The target is D,D-heptose 1,7-bisphosphate phosphatase from Thermoactinomycetaceae.

Target sequence: MNKAIFLDRDGVINECQSDRVTFVTSPKNLFLCQGIVEDIQELRQMGFKTFVVTNQGGIDWGVHSLQQVNAIHDHLQTRIEVDEIVMCPHHPRRTICDCRKPSPKMILDLAKKHRISLAKSWMVGDRDTDIQAGERAGCMTFLVKPNQGLEEFMKVLRERAPSSW

Starting minibinder: MKDWIEMNVKTGEVKASEELQSDLIYETLKDMQENAAKEIAREMAKILGFKEDEKDSDIYIIEVKDKKKLKEALNAFISELR

Modelled complex:
Amino acid sequence: MNKAIFLDRDGVINECQSDRVTFVTSPKNLFLCQGIVEDIQELRQMGFKTFVVTNQGGIDWGVHSLQQVNAIHDHLQTRIEVDEIVMCPHHPRRTICDCRKPSPKMILDLAKKHRISLAKSWMVGDRDTDIQAGERAGCMTFLVKPNQGLEEFMKVLRERAPSSW
Amino acid sequence: MKDWIEMNVKTGEVKASEELQSDLIYETLKDMQENAAKEIAREMAKILGFKEDEKDSDIYIIEVKDKKKLKEALNAFISELR
């Protein structure tokens, strides 16, 4: 079975609610957090599969379209090396669903599809709902500071497991 | 002249006073409003603290006396999207 890193998108991979972008609406205002490309490459060299799991409730709310979000994700996949991006398009004020974080469903579905050992895997996010989704899925979890990328996570991971690569 | 932002919930047009036209708040609202259906745009305007114009029920206006309050409302709205 494989091991994986599950990553939130907004506030972890790209800036969100920052000084230069409040809300990502197109590839033009998708600003990657510092070091994210190299850090994802390093995670993959350690033997992790990499996935993005994101709430995109703006689709259900109607403040951007599925086509716009797909264009953002197509662009993102040209810039970072991840095995899959999955999203929940629902907003709790408009749709009751089973996939929006803190539900573990997106993580569990990816683990089944890609034969992931969740006990050897991490969910990394900048919000409590990310941590709750990871915990409910049976992952290890790491909370990062918003918009600062993976630097703190990478430090912890390197210190714990250079021999487990 | 006071600072303001105006949303036309029928057409999706967002306008702002001169000094706000380069502000990130205005640009974000403009981008979000482009796709919003009329009833969704009206709900968003109300959540963000805009007031319906007395002469045109499709026009919602906010006077920006304190950018911090509008920024907080917008950030709270965006936090529910993600």

All structures and all effects on binding described here are computed, not measured.

## Step 1: M32F+A37K

The binder's Met32 rests against the target's Phe23 and Val63, while Ala37 has no lasting contact. Does M32F+A37K improve, impair or maintain binding?

Prediction: Likely maintains, so it is not kept. Phe32 adds the target's Thr25 and Lys37 finds no partner. Contacts lost at binder Leu24 and Asp31 may offset any gain.

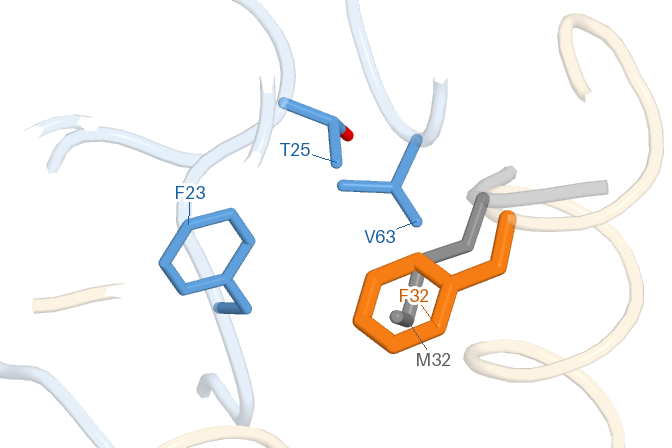
M32F beside the target's Phe23, Thr25 and Val63, with the old side chain gray, the new one orange and target residues blue. Throughout, dashed lines are the polar contacts of just the one model drawn; the description keeps to bonds found in a majority of the models.

## Step 2: A36V+F77S

Ala36 shares a backbone hydrogen bond with the target's Gly62, and Phe77 lies against its Trp61 and Val63. With A36V+F77S, is binding predicted to drop?

Prediction: Yes, sharply. Val36 touches all three target residues, but Ser77 touches none. Stripping an aromatic ring from this hydrophobic patch is the likelier cause.

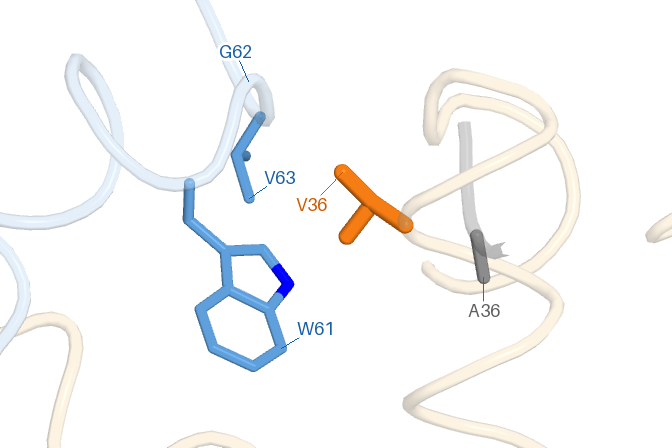
A36V near the target's Trp61, Gly62 and Val63, with the old binder laid onto the new pose.

## Step 3: A37K+I40Y

Ala37 has no steady partner, and Ile40 meets the target's Trp61 and Arg94. Does A37K+I40Y bind more tightly than the running best?

Prediction: Yes, and it becomes the running best. Lys37 touches the target's Gly62 with a backbone hydrogen bond, while Tyr40 offers Trp61 and Arg94 a broad ring. Either substitution could be responsible.

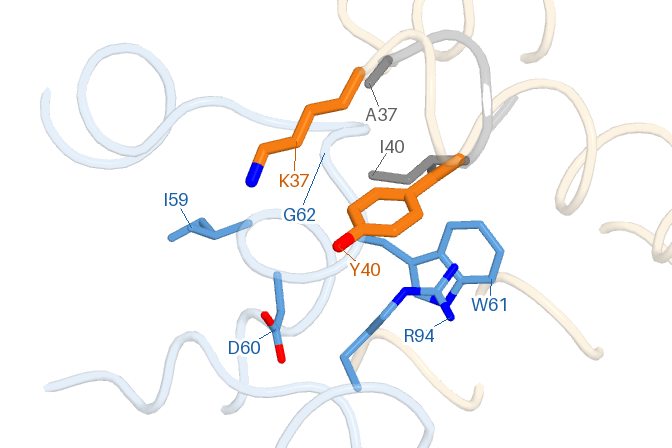
I40Y and A37K with the target's Trp61, Gly62 and Arg94.

## Step 4: A36V+L74Q

Ala36 bonds to the target's Gly62 backbone, and Leu74 leans on its Thr22. Is A36V+L74Q likely to help, harm or preserve binding?

Prediction: Likely preserves, and the running best stands. Val36 nestles against the target's Trp61 and Val63, while Gln74 only grazes Thr22. A gain and a loss may cancel.

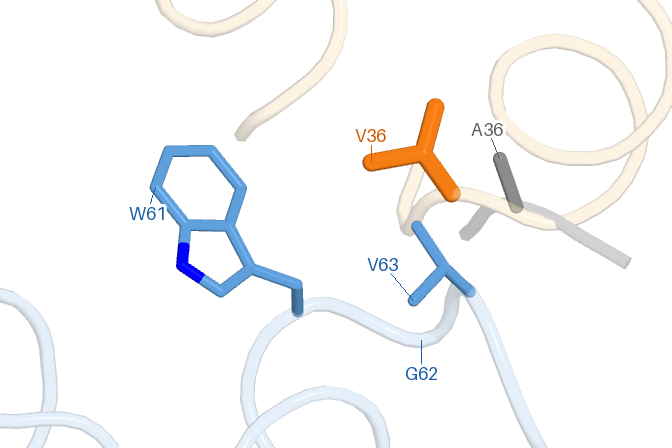
A36V beside the target's Trp61, Gly62 and Val63.

## Step 5: Y40W+I78S

Tyr40 covers the target's Trp61 and Arg94, and Ile78 fits against its Gln17, Thr22 and Phe23. Suppose Y40W+I78S is introduced: does binding fall?

Prediction: Yes, it falls. Trp40 keeps both partners. Ser78 hydrogen-bonds to Gln17 and still touches Phe23 but loses Thr22, suggesting that a polar bond cannot replace hydrophobic bulk here.

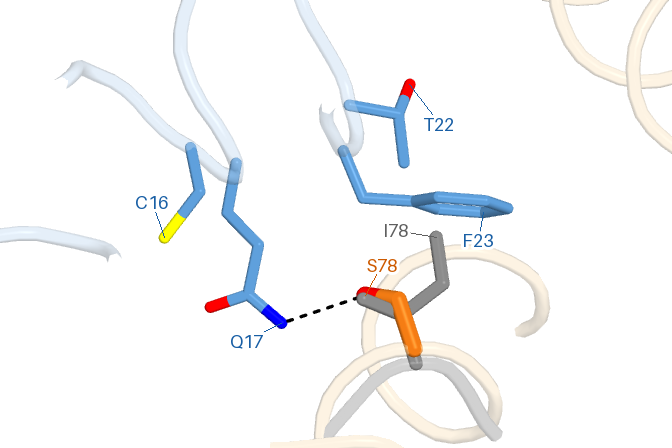
I78S among the target's Gln17, Thr22 and Phe23.

## Step 6: M32F+A36V

Met32 touches the target's Phe23 and Val63, and Ala36 bonds to its Gly62. Is M32F+A36V a tighter binder than the running best?

Prediction: Yes, and it is carried forward. Phe32 keeps both partners, and Val36 exchanges the backbone bond for contact with the target's Trp61 and Val63. Together they probably cover the hydrophobic patch more fully, though neither brought a gain in its earlier pairings.

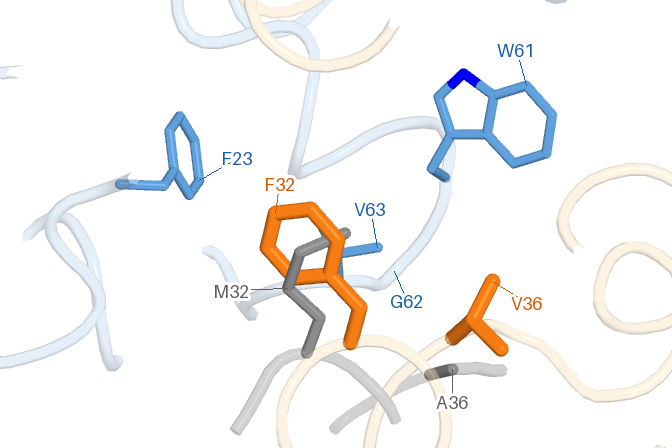
M32F and A36V against the target's Phe23, Trp61 and Val63.

## Step 7: L24R+I25V

Leu24 lies along the target's Arg20, Val21 and Thr22, while Ile25 makes no regular contact. Does L24R+I25V raise, lower or maintain binding?

Prediction: Likely maintains, leaving the running best unchanged. Val25 stays off the target. Arg24 retains Arg20 and hydrogen-bonds to the target's Asp19 backbone, perhaps compensating for lost packing.

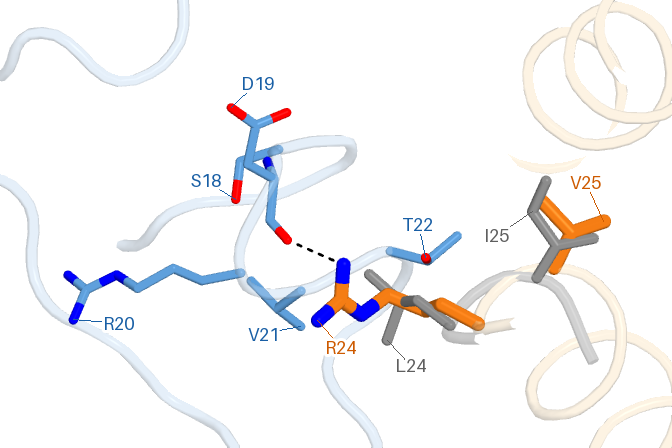
L24R and I25V near the target's Asp19, Arg20, Val21 and Thr22.

## Step 8: N75D+A76K

Asn75 hydrogen-bonds to the target's Gln17 through side chain and backbone, and Ala76 has no partner. With N75D+A76K, is binding expected to drop?

Prediction: No, it stays level, and the pair is not kept. Asp75, similar in shape to asparagine, preserves both bonds, and Lys76 engages nothing on the target.

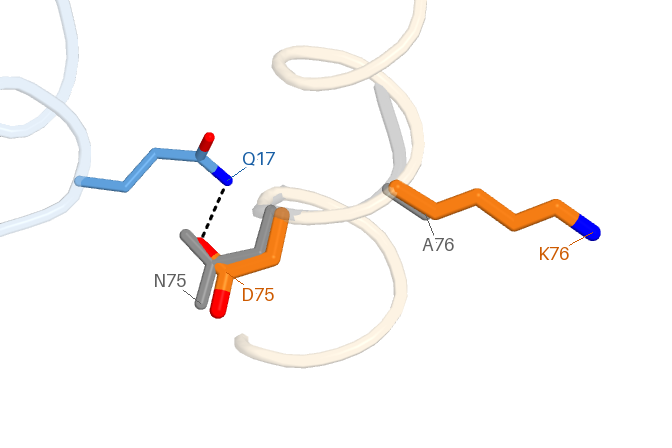
N75D and A76K near the target's Gln17.

## Step 9: L24R+N75D

Leu24 contacts the target's Arg20 to Thr22, and Asn75 bonds to its Gln17. Does L24R+N75D outdo the running best?

Prediction: No, binding is essentially unchanged. Arg24 again reaches the target's Asp19 backbone and Asp75 holds Gln17, so both substitutions appear merely tolerated.

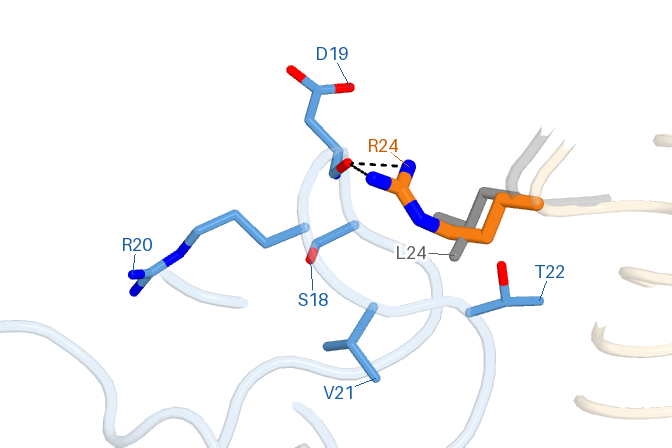
L24R alongside the target's Asp19, Arg20, Val21 and Thr22.

## Step 10: I25V+Y26F

Neither Ile25 nor Tyr26, both in the first helix, steadily touches the target. Does I25V+Y26F improve, impair or maintain binding?

Prediction: Likely maintains, and it is set aside. Both new side chains also stay off the target, which probably explains why trimming them matters little.

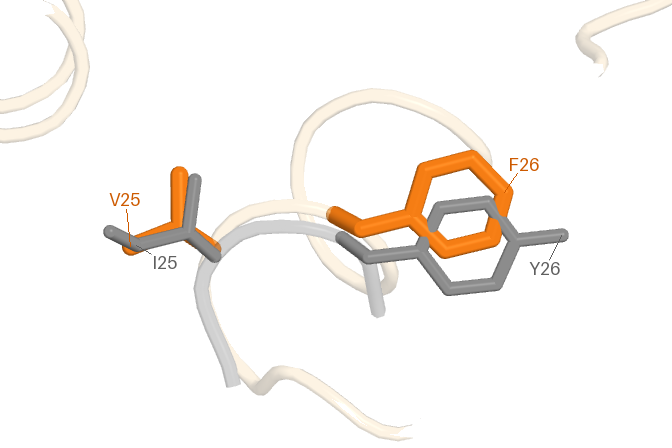
I25V and Y26F, with no target residue close enough to draw.

## Step 11: Y40R+R82K

Tyr40 sits on the target's Trp61 and Arg94. The terminal Arg82 forms a salt bridge with the target's Asp126, hydrogen-bonds to its Asp10, Gln17 and Asn55, and touches its Arg127. Would Y40R+R82K reduce binding?

Prediction: No, it holds level, and the running best remains. Arg40 keeps both partners and bonds to the Trp61 backbone, despite Arg94's like charge. Lys82 loses the salt bridge but still bonds to Gln17. Its positive charge may be enough near the target's aspartates.

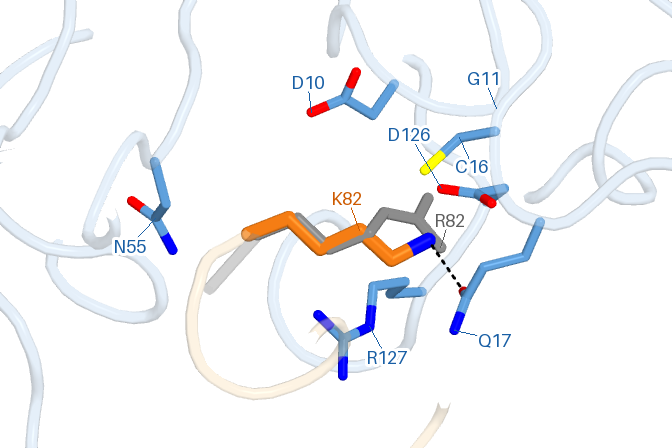
R82K among the target's Asp10, Cys16, Gln17, Asp126 and Arg127.

## Step 12: V36D+R82D

Val36 rests on the target's Trp61 and Val63, and Arg82 reaches its Asp10 and Asp126. Does V36D+R82D bind more tightly than the running best?

Prediction: No, binding is weaker. Asp36 leaves the hydrophobic patch, and Asp82 loses the salt bridge and sits near the like-charged Asp10. Both plausibly contribute.

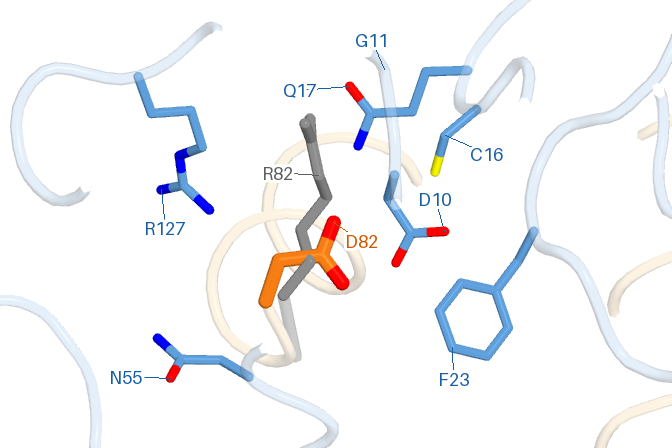
R82D near the target's Asp10, Gln17 and Arg127.

## Step 13: E43Q+S79E

Glu43 touches the target's Trp61 and forms a salt bridge with its Arg94. Ser79 hydrogen-bonds to the target's Gln17 and Arg127. Does E43Q+S79E strengthen, weaken or preserve binding?

Prediction: Likely weakens. Gln43 reduces the salt bridge to a hydrogen bond, while Glu79 keeps its bonds and gains a salt bridge with Arg127. The lost charge pair may matter more, or glutamate may fit poorly at 79.

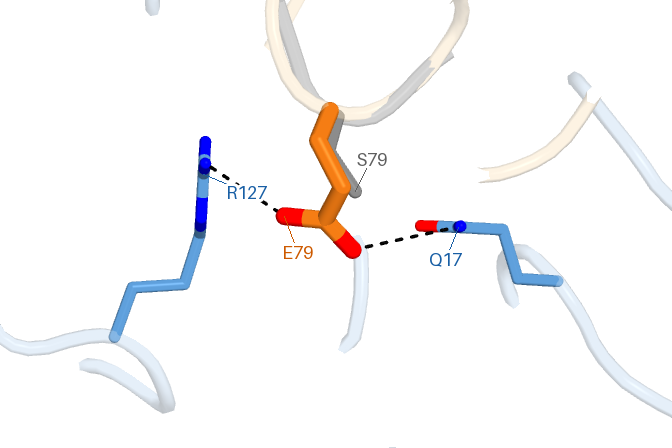
S79E beside the target's Gln17 and Arg127.

## Step 14: N35Q+E43K

Asn35 touches the target's Val63, and Glu43 meets its Trp61 and Arg94. Assuming N35Q+E43K is introduced, does binding drop?

Prediction: Yes, it drops. Gln35 shifts to the target's Gln68, and Lys43 loses both partners. Two setbacks involving position 43 suggest that Arg94 favors an acid opposite it.

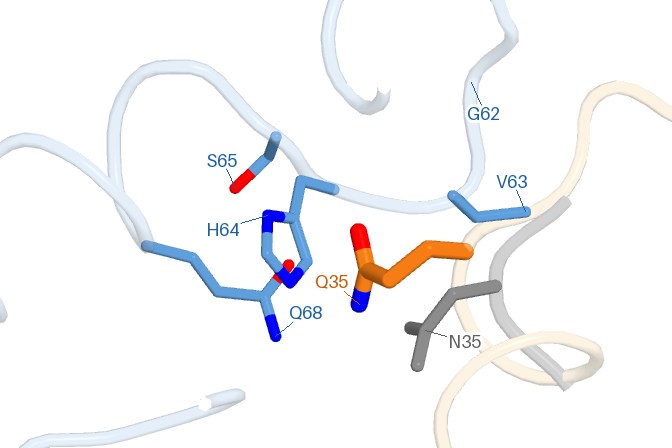
N35Q near the target's Val63 and Gln68.

## Step 15: K37G+F77I

Lys37 now hydrogen-bonds to the backbone of the target's Asp60 and Trp61 and lies against Trp61 and Gly62. Phe77 also touches Trp61. Is K37G+F77I tighter than the running best?

Prediction: No, it is weaker. Ile77 still reaches Trp61, but Gly37 loses every contact, and the binder's Glu43 parts from the target's Arg94. Glycine may loosen the loop, and losing the ring at 77 may also cost.

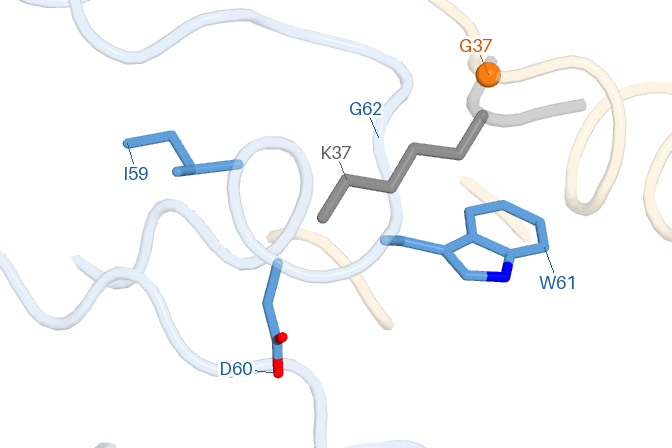
K37G by the target's Asp60, Trp61 and Gly62.

## Step 16: I47Q+R82E

Ile47 leans on the target's Trp61 and Arg93, and Arg82 pairs with its Asp126. Does I47Q+R82E improve, impair or maintain binding?

Prediction: Likely impairs. Gln47 only brushes its partners. Glu82 gains a salt bridge with the target's Arg127 but loses Asp126 and lies near Asp10. Poorer packing and the reversed charge could each be responsible.

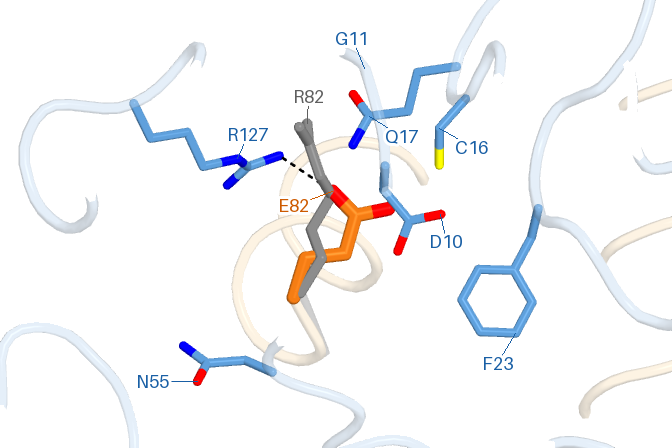
R82E among the target's Asp10, Asn55 and Arg127.

## Step 17: N35L+R82Q

Asn35 contacts the target's Val63, and Arg82 bonds to its Asp10, Gln17, Asn55 and Asp126. With N35L+R82Q, is binding predicted to fall?

Prediction: Yes, steeply. Leu35 keeps Val63. Gln82 hydrogen-bonds to the target's Asn55 and Arg127 but loses Gln17 and Asp126. The missing positive charge is a likely factor, though the contacts do not explain why this pair fares worse than those with an acid at 82.

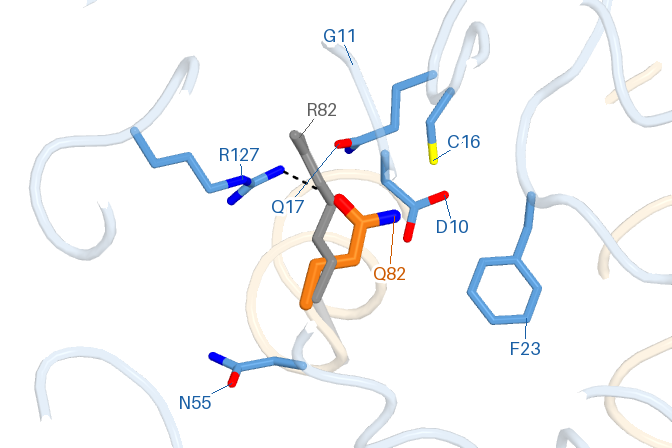
R82Q near the target's Asp10, Gln17, Asn55 and Arg127.

## What the predictions favor

The best design comes from step 6. It carries M32F+A36V+A37K+I40Y and is predicted to bind better than the start.

Final minibinder: MKDWIEMNVKTGEVKASEELQSDLIYETLKDFQENVKKEYAREMAKILGFKEDEKDSDIYIIEVKDKKKLKEALNAFISELR

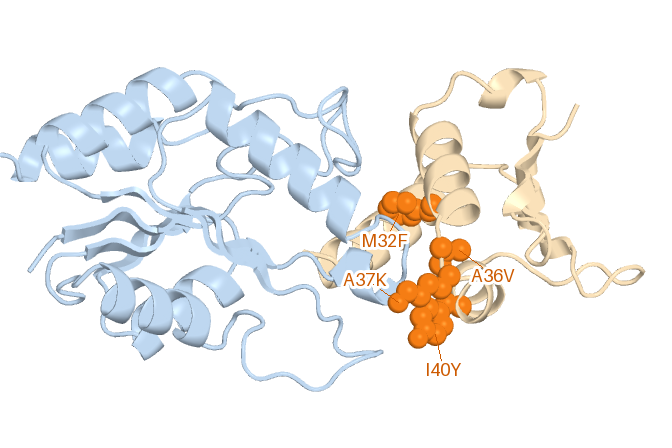
The final complex, with the target pale blue, the binder pale orange and side chains differing from the start as orange spheres.

Because substitutions came in pairs, preferences at single positions are inferences. The predictions favor covering the target's Phe23, Trp61 and Val63 with hydrophobic side chains: Phe32, Val36, Ile47, Phe77, Ile78 and the untested Leu81. They also favor Lys37 along the target's Asp60 to Gly62 backbone, and a large residue such as Tyr40 against its Trp61 and Arg94.

Two charges appear important: an acid at binder position 43, facing the target's Arg94, and arginine or lysine at 82, near its Asp10 and Asp126. Binder positions 24 to 26, 75 and 76 tolerate the changes tried. The predictions argue against serine at 77 or 78, aspartate at 36, glycine at 37, and removing or reversing the charge at 43 or 82.